# Tuning a minibinder against a Myxococcota macro domain

The target is a macro domain-containing protein from Myxococcota, and the binder is a 65-residue miniprotein. All structures and outcomes here are computed predictions, and none has been confirmed by experiment.

Target sequence: MRLSTFVGSLVDQALGAHAIVNASNPHVGLGSGVSGAIRAACGGAAFQTEVRRAWEDAFDEPLEAGDCLVTGAGTARAFRWVLHVPAVDYTARDPETGGSSGPARTQACAAAALEEAGALAEAHGLVGRFVLGFPLLGAGHGGLGEVASAAAMMRAFVDAPVGVWEVRVAVLEERLARLVEHAAERFGLR

Starting binder: MKEFDPDNPTEVDKEILAALKEEGADDLSPEQLKAAVNTIKEFANDPEDFDIFADLIKTYLEEMQ

Backbone model:
């Protein structure tokens, strides 16, 4: 599995991903942050309605760490699928860390997205060339959340399933791209 | 688990502080130091991780300056 960084929006066509990962809440509300950008790129309110219907059809309860909801991309043409993972839960404590996001939740969410991407690659004849786009899952605002996110994601990436050819991590700043690349080097991915 | 208390550090806290100092991250503000120690405690699976996280944290904080 290859890893690269992209300085730009996760929803940008230049990222070149077959699927992108949405850092979602457990109810897959596409309100703000990464989720808000995805909603706007995928068709706005109509896409939110499609996602909620897909969630209600596939799950009887809010998403938990380890769950992944797969949807199409609405009106977006830059990617084929959105993989929604509950990287943030503002209404409950993470049972392992006690926060709205944490390292175990981030790692589990990244791993769940990789498993679904592997399954999509097999189902669609993309084994050996499937590209999965990630934001910094669970980074939060301020502090060392970005370091924590990068490290937790690297732990999932070292165990990535065979179906995923490349992971591209989209960040908005060059300094974050260097952080992600430095973390990848320390975890033996570069 | 227990947040870092600079007045009453645990043995694990002391090992993390040593890793931060070895990586040259010993000029941190009290707030940065607390954040760094708590982050390493939360993410590290074993003591070998302390050096990796200390290195990442130092690099990250230097670029924020």

The starting design rests on the target through its second and third helices. From helix 2, T39 touches the target's loop residue L144, while E42 and F43 lie against its P103. From helix 3, I52, F53, L56 and Y60 cover a helical target surface that includes V147, A151, L179, A183 and F187. The binder's D49, D55 and E63 form salt bridges with target R155, R186 and R178, respectively.

Each round applies one or more swaps to the template, meaning the best design so far. Throughout, residues numbered up to 65 belong to the binder, and higher numbers belong to the target.

## Round 1: D55→N/E63→Q

The D55→N/E63→Q variant's affinity probably sinks below the template's. On helix 3, D55 pairs with target R186 and hydrogen-bonds to H182, while E63 pairs with R178. The amides keep roughly the same shapes without the charge, and the variant cannot be placed reliably on the target. Lost electrostatic attraction is a plausible cause, though the two swaps cannot be separated.

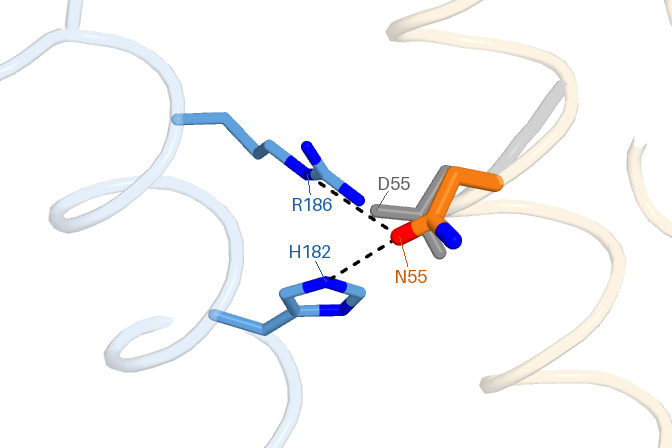
D55→N beside target H182 and R186, with the old side chain gray, the new one orange and target residues blue. The close-ups each come from a single predicted structure, whose polar contacts are dashed; some don't hold up in repeat predictions, and the text doesn't count them.

## Round 2: E42→Q/E63→D

E42→Q/E63→D likely makes the binder tighter than the template. On helix 2, E42 lies against target T97 and P103, whereas Q42 only grazes P103. The shorter D63 keeps the salt bridge to R178. Removing a negative charge near the target's E96 may help, but the contacts show no clear source for the gain. Both swaps enter the template.

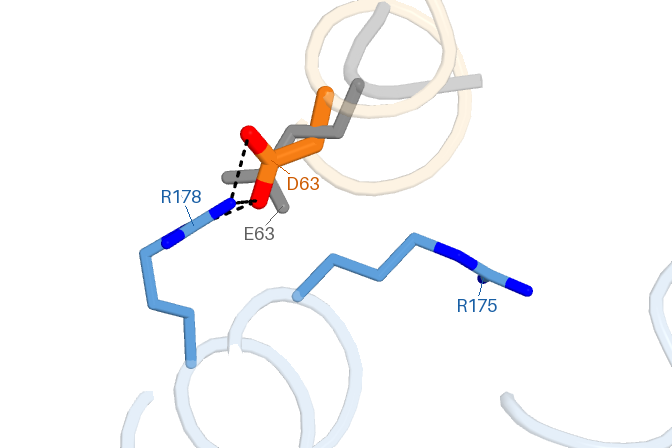
E63→D with target R175 and R178.

## Round 3: N45→F/I52→D

N45→F/I52→D probably impairs binding severely. In the binder's loop, F45 leans on target R155, which N45 hardly reaches. On helix 3, D52 gains a salt bridge to R186 but gives up isoleucine's contact with F187. Losing that nonpolar contact may outweigh the new charge pair, although F45 could share the blame. The template stands.

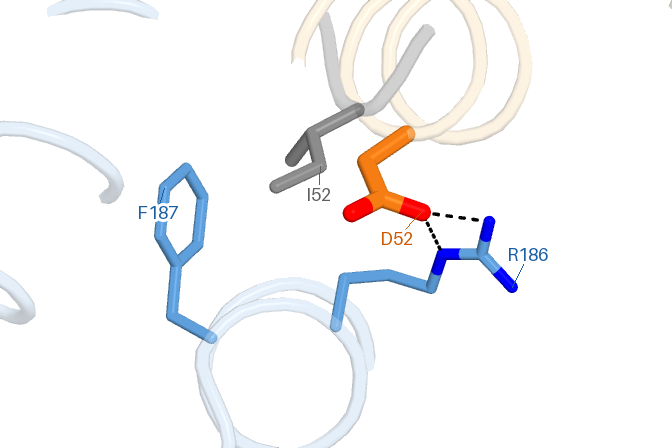
I52→D next to target R186 and F187.

## Round 4: L56→A/D63→E

Carrying L56→A/D63→E, the binder is probably far weaker than the template. L56 sits in the middle of helix 3's binding face, against target V147, H182 and A183, and the variant has no dependable bound structure. Since the starting design docks with E63, suspicion falls on the gap that alanine would leave. Neither swap is kept.

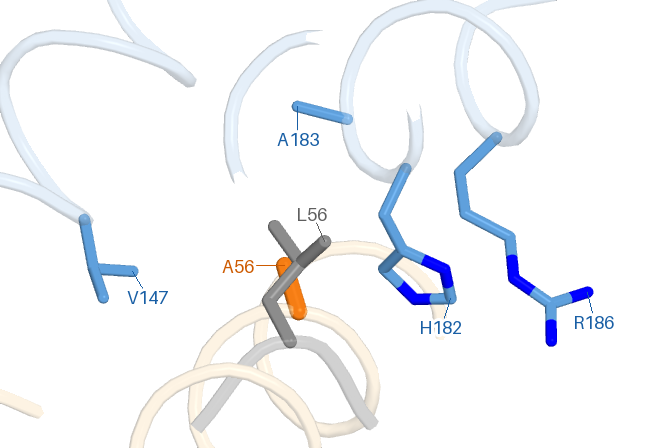
L56→A among target V147, H182, A183 and R186.

## Round 5: Q42→Y/D63→E

With Q42→Y/D63→E, affinity probably falls below that of the template. Y42 rests on target P103, and E63 still pairs with R178. Elsewhere, F53 gains contact with F187 and Y60 bonds to the G143 backbone, but T39 leaves L144 and L56 leaves V147. The lost packing may matter more than the additions, and the template is unchanged.

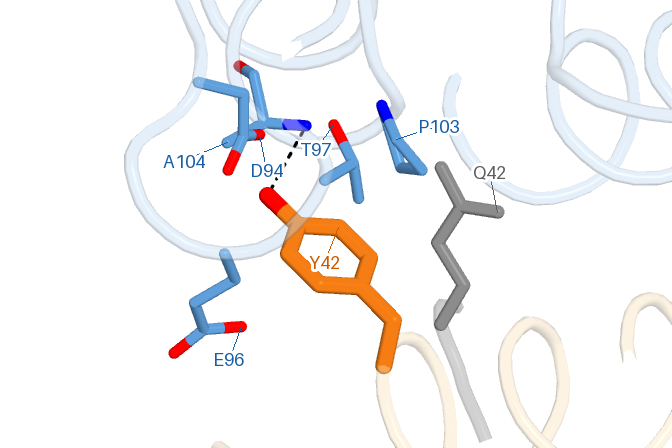
Q42→Y near target E96, T97 and P103.

## Round 6: D46→A/D49→L

D46→A/D49→L likely makes a much tighter binder than the template. On helix 3, position 49 trades its salt bridge with target R155 for leucine packing against F187. In the loop, A46 just brushes R155, where D46 has no lasting contact.

The binder's A35, Q42 and I57 also settle against L144, P103 and V147, respectively, while F43 loses a backbone hydrogen bond to R155 and L56 loses V147. Covering an aromatic ring may be worth more than an exposed salt bridge, though the credit belongs to the pair. Both swaps are carried forward.

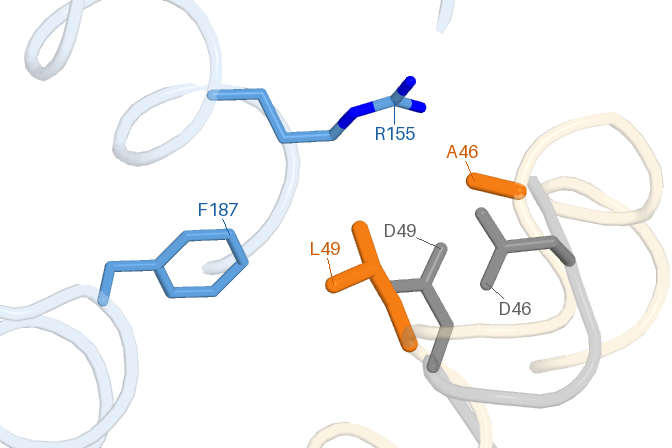
D46→A and D49→L with target R155 and F187.

## Round 7: A35→I/I57→Y

A35→I/I57→Y probably weakens binding greatly. The larger side chains keep the same partners: target L144 for position 35 on helix 2, and L144 and V147 for position 57 on helix 3. T59 and Y60 gain hydrogen bonds, but L61 loses L144. The space around that target leucine may be too tight for extra bulk. Both swaps are dropped.

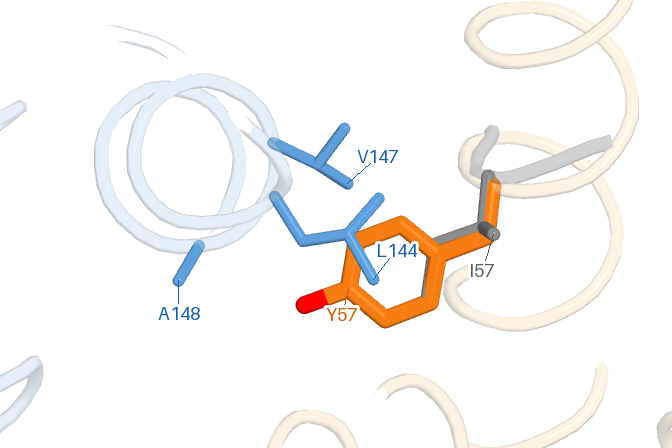
I57→Y beside target L144, V147 and A148.

## Round 8: D55→Q/L56→V

With D55→Q/L56→V, the binder is probably much weaker than the template. Q55 hydrogen-bonds to target R186 but lacks aspartate's salt bridge and its bond to H182. V56 keeps A183 and exchanges H182 for R186, while L49 comes away from F187. The missing charge could be responsible, as could valine's shorter reach and poorer fit to a helix. The template stays.

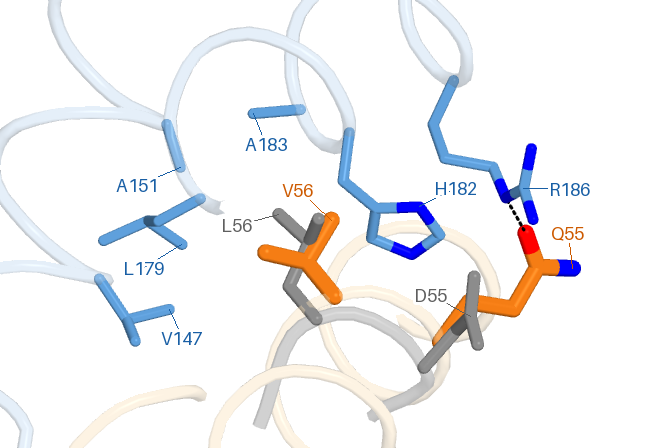
D55→Q and L56→V facing target H182, A183 and R186.

## Round 9: I52→F

The I52→F variant's affinity probably drops far below the template's. Isoleucine nestles against target R186 and F187, whereas phenylalanine only skims R186. A new contact between Y60 and R175 does not appear to compensate. Hydrophobicity alone seems insufficient here, perhaps because a flat ring cannot sit where the compact, branched chain does. I52 is retained.

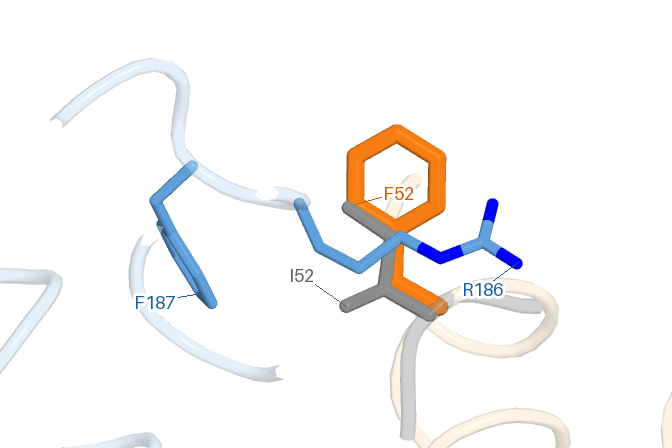
I52→F alongside target R186 and F187.

## Round 10: I52→D

I52→D on its own likely leaves the binder far looser than the template. D52 still touches target F187 but leaves R186 for a salt bridge with R155, and the binder shifts position. L49 moves from F187 to A152, F53 reaches L144 and V147, and F43 loses A151 and A152. A charge here seems to disturb the surrounding nonpolar fit, and the swap is set aside.

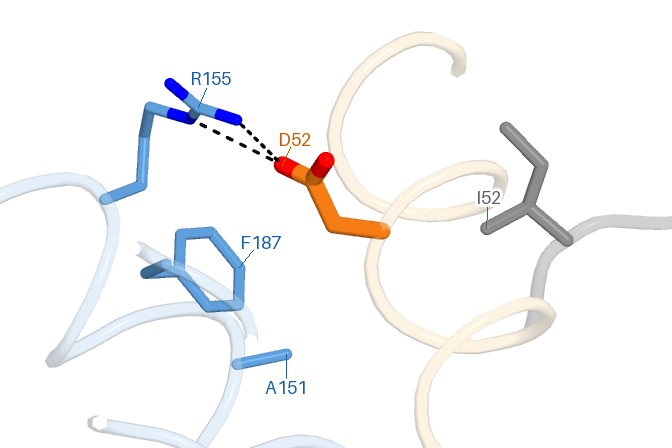
I52→D near target A151, R155 and F187, with the old binder overlaid on the new pose.

## Round 11: I52→E

I52→E probably harms binding badly. No trustworthy bound arrangement emerges, so there are no new contacts to compare with isoleucine's hold on target R186 and F187. Together with the aspartate result, this suggests that nearby arginines do not make the site suitable for an acid. The template keeps I52.

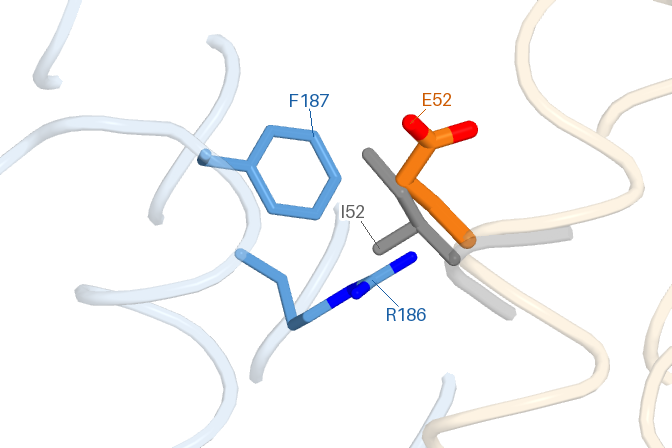
I52→E with target R186 and F187.

## Round 12: I52→W

Bearing I52→W, the binder is probably far weaker than the template. Tryptophan keeps target R186 and F187 and also reaches A151, so the contacts alone do not explain the loss. With both acids and both aromatics faring poorly, the site appears to prefer a modestly sized aliphatic group. The swap is not adopted.

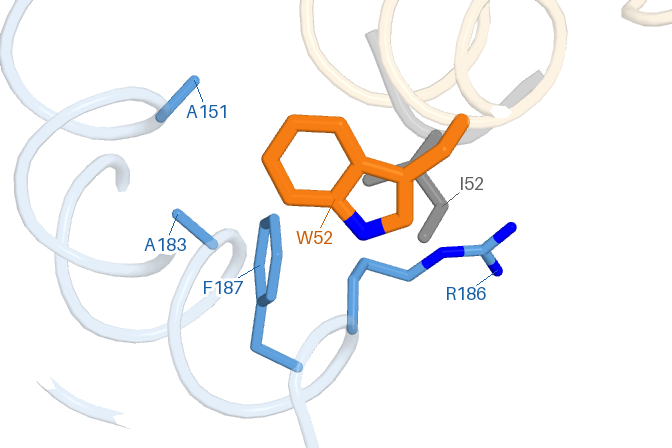
I52→W among target A151, A183, R186 and F187.

## Round 13: A36→L/F43→Y

Affinity with A36→L/F43→Y probably sinks far beneath the template's. On helix 2, position 36 has only glancing contact with target L144 either way. Y43 adds a hydrogen bond to the P103 backbone but loses A148 and A151, while A35 and L61 both part from L144. Accommodating the hydroxyl may draw the ring off its alanine patch, though L36 could also contribute. Neither swap stays.

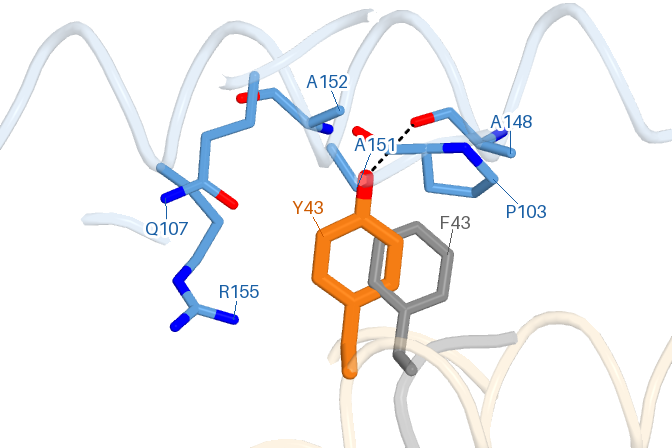
F43→Y near target P103, A148, A151, A152 and R155.

## Round 14: T39→Q/I57→F

T39→Q/I57→F likely produces a much looser binder than the template. T39 and I57 both touch target L144, one from each helix. Q39 turns instead to G145 and the A148 backbone, and F57 keeps only V147. Y60 and L61 lose L144 as well. Uncovering this leucine plausibly costs more than new hydrogen bonds, including one from T59 to H182, can repay. The template holds.

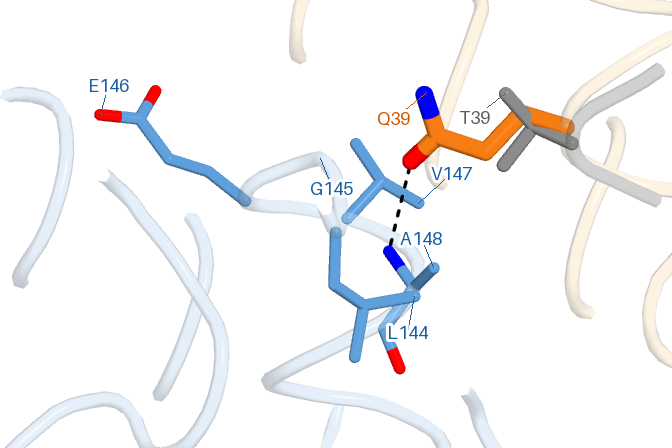
T39→Q beside the target stretch from L144 to A148.

## Round 15: Q42→Y

Q42→Y alone probably impairs binding sharply. Tyrosine keeps glutamine's contact with target P103 and adds E96, but on the other helix I57 loses V147. As in round 5, a ring here coincides with lost packing elsewhere, which suggests that bulk against this target loop unsettles the binder. Q42 remains.

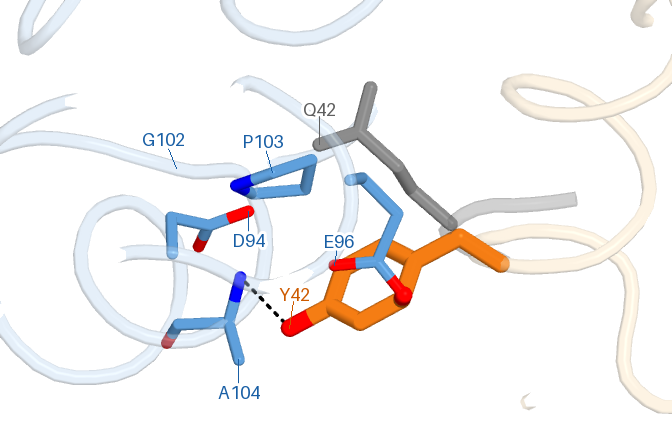
Q42→Y with target E96, G102 and P103.

## Round 16: F53→L

Carrying F53→L, the binder is probably stronger than the template. On helix 3, F53 presses on target A151 and F187, whereas L53 makes only light contact with V147 and A151. Meanwhile L56 regains V147, Q42 reaches T97 and the binder's M1 meets E96. The smaller side chain may let the rest of the interface seat more closely. L53 joins the template.

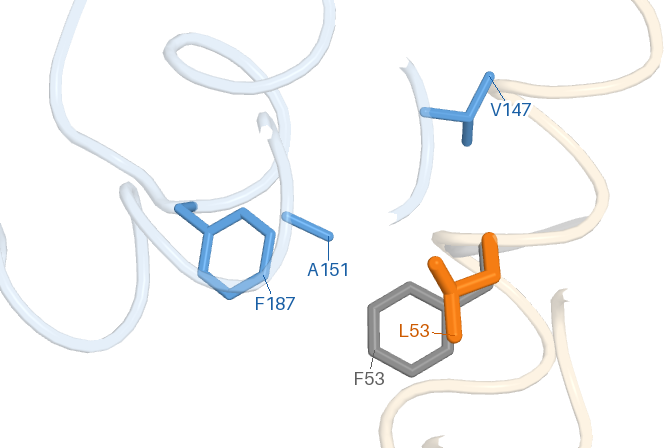
F53→L facing target V147, A151 and F187.

## Round 17: F43→W/Y60→E

The F43→W/Y60→E variant's affinity probably falls below the template's. W43 keeps the same partners as phenylalanine. E60 forms a salt bridge with target R175 and still touches V147, but it gives up tyrosine's packing on L144, L176 and L179 and its hydrogen bond to E146. A35 also loses L144. These changes point toward position 60 without isolating it, and both swaps are discarded.

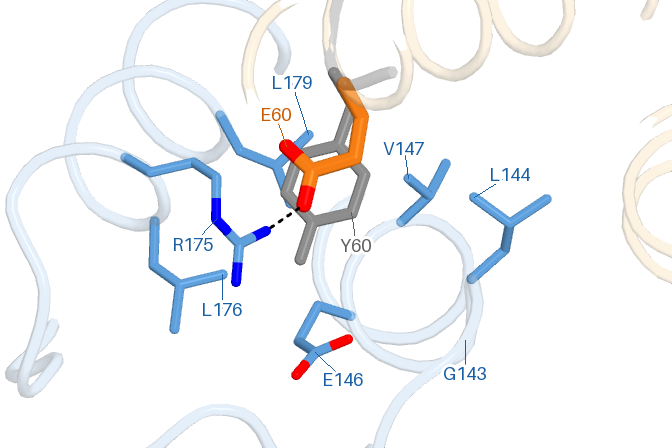
Y60→E among target L144, E146, V147, R175, L176 and L179.

## Round 18: L49→M/D55→E

L49→M/D55→E likely makes the binder neither tighter nor looser than the template. Methionine covers target R155 and F187 as leucine does, and glutamate preserves the salt bridge to R186 and the hydrogen bond to H182. Packing of M1 on E96 and Q42 on T97 lapses, as does Y60's bond to E146. Conserving the chemistry at both positions seems sufficient, and the template is left as it is.

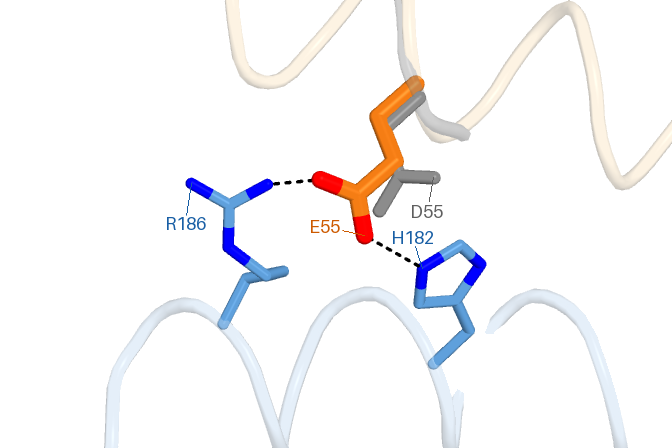
D55→E beside target H182 and R186.

## The resulting design

The best design overall comes from round 16 and carries E42→Q/D46→A/D49→L/F53→L/E63→D. It is predicted to bind far better than the starting design, and its interface is modelled with confidence.

Final binder: MKEFDPDNPTEVDKEILAALKEEGADDLSPEQLKAAVNTIKQFANAPELFDILADLIKTYLEDMQ

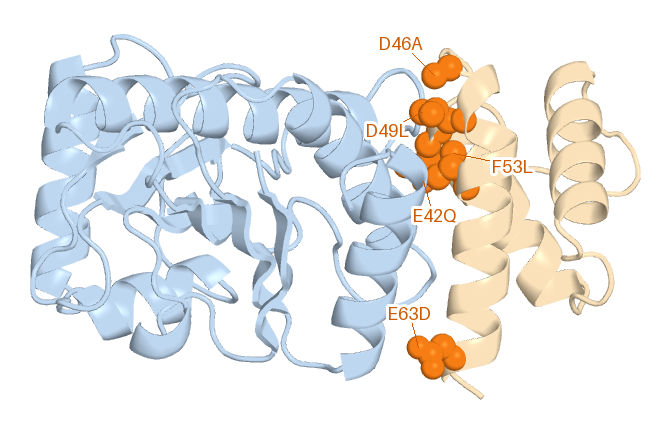
The final complex, with the target pale blue, the binder pale orange and side chains that differ from the start as orange spheres.

## What this target wants

The predictions favor a closely fitted nonpolar face. On helix 3, that means isoleucine at 52 against target R186 and F187, leucine at 56 against V147, H182 and A183, and leucine or methionine at 49 over F187. At 53, leucine is preferred to phenylalanine. The favored designs also keep F43 on the target's P103 and alanine patch, and Y60 reaching across L144, V147 and L179. Target L144 is best left surrounded by the binder's small or aliphatic A35, T39, I57 and L61.

At the rim, the predictions favor acids at binder positions 55 and 63, facing target R186 and R178. Either acid appears to serve at 55, while aspartate at 63 does well in combination with glutamine at 42.

The changes to avoid are acids or aromatics at 52 and tyrosine at 42. Paired swaps also argue against shrinking L56, neutralizing the rim acids or adding bulk around target L144. A new hydrogen bond or salt bridge is not expected to help much when it comes at the cost of nonpolar packing.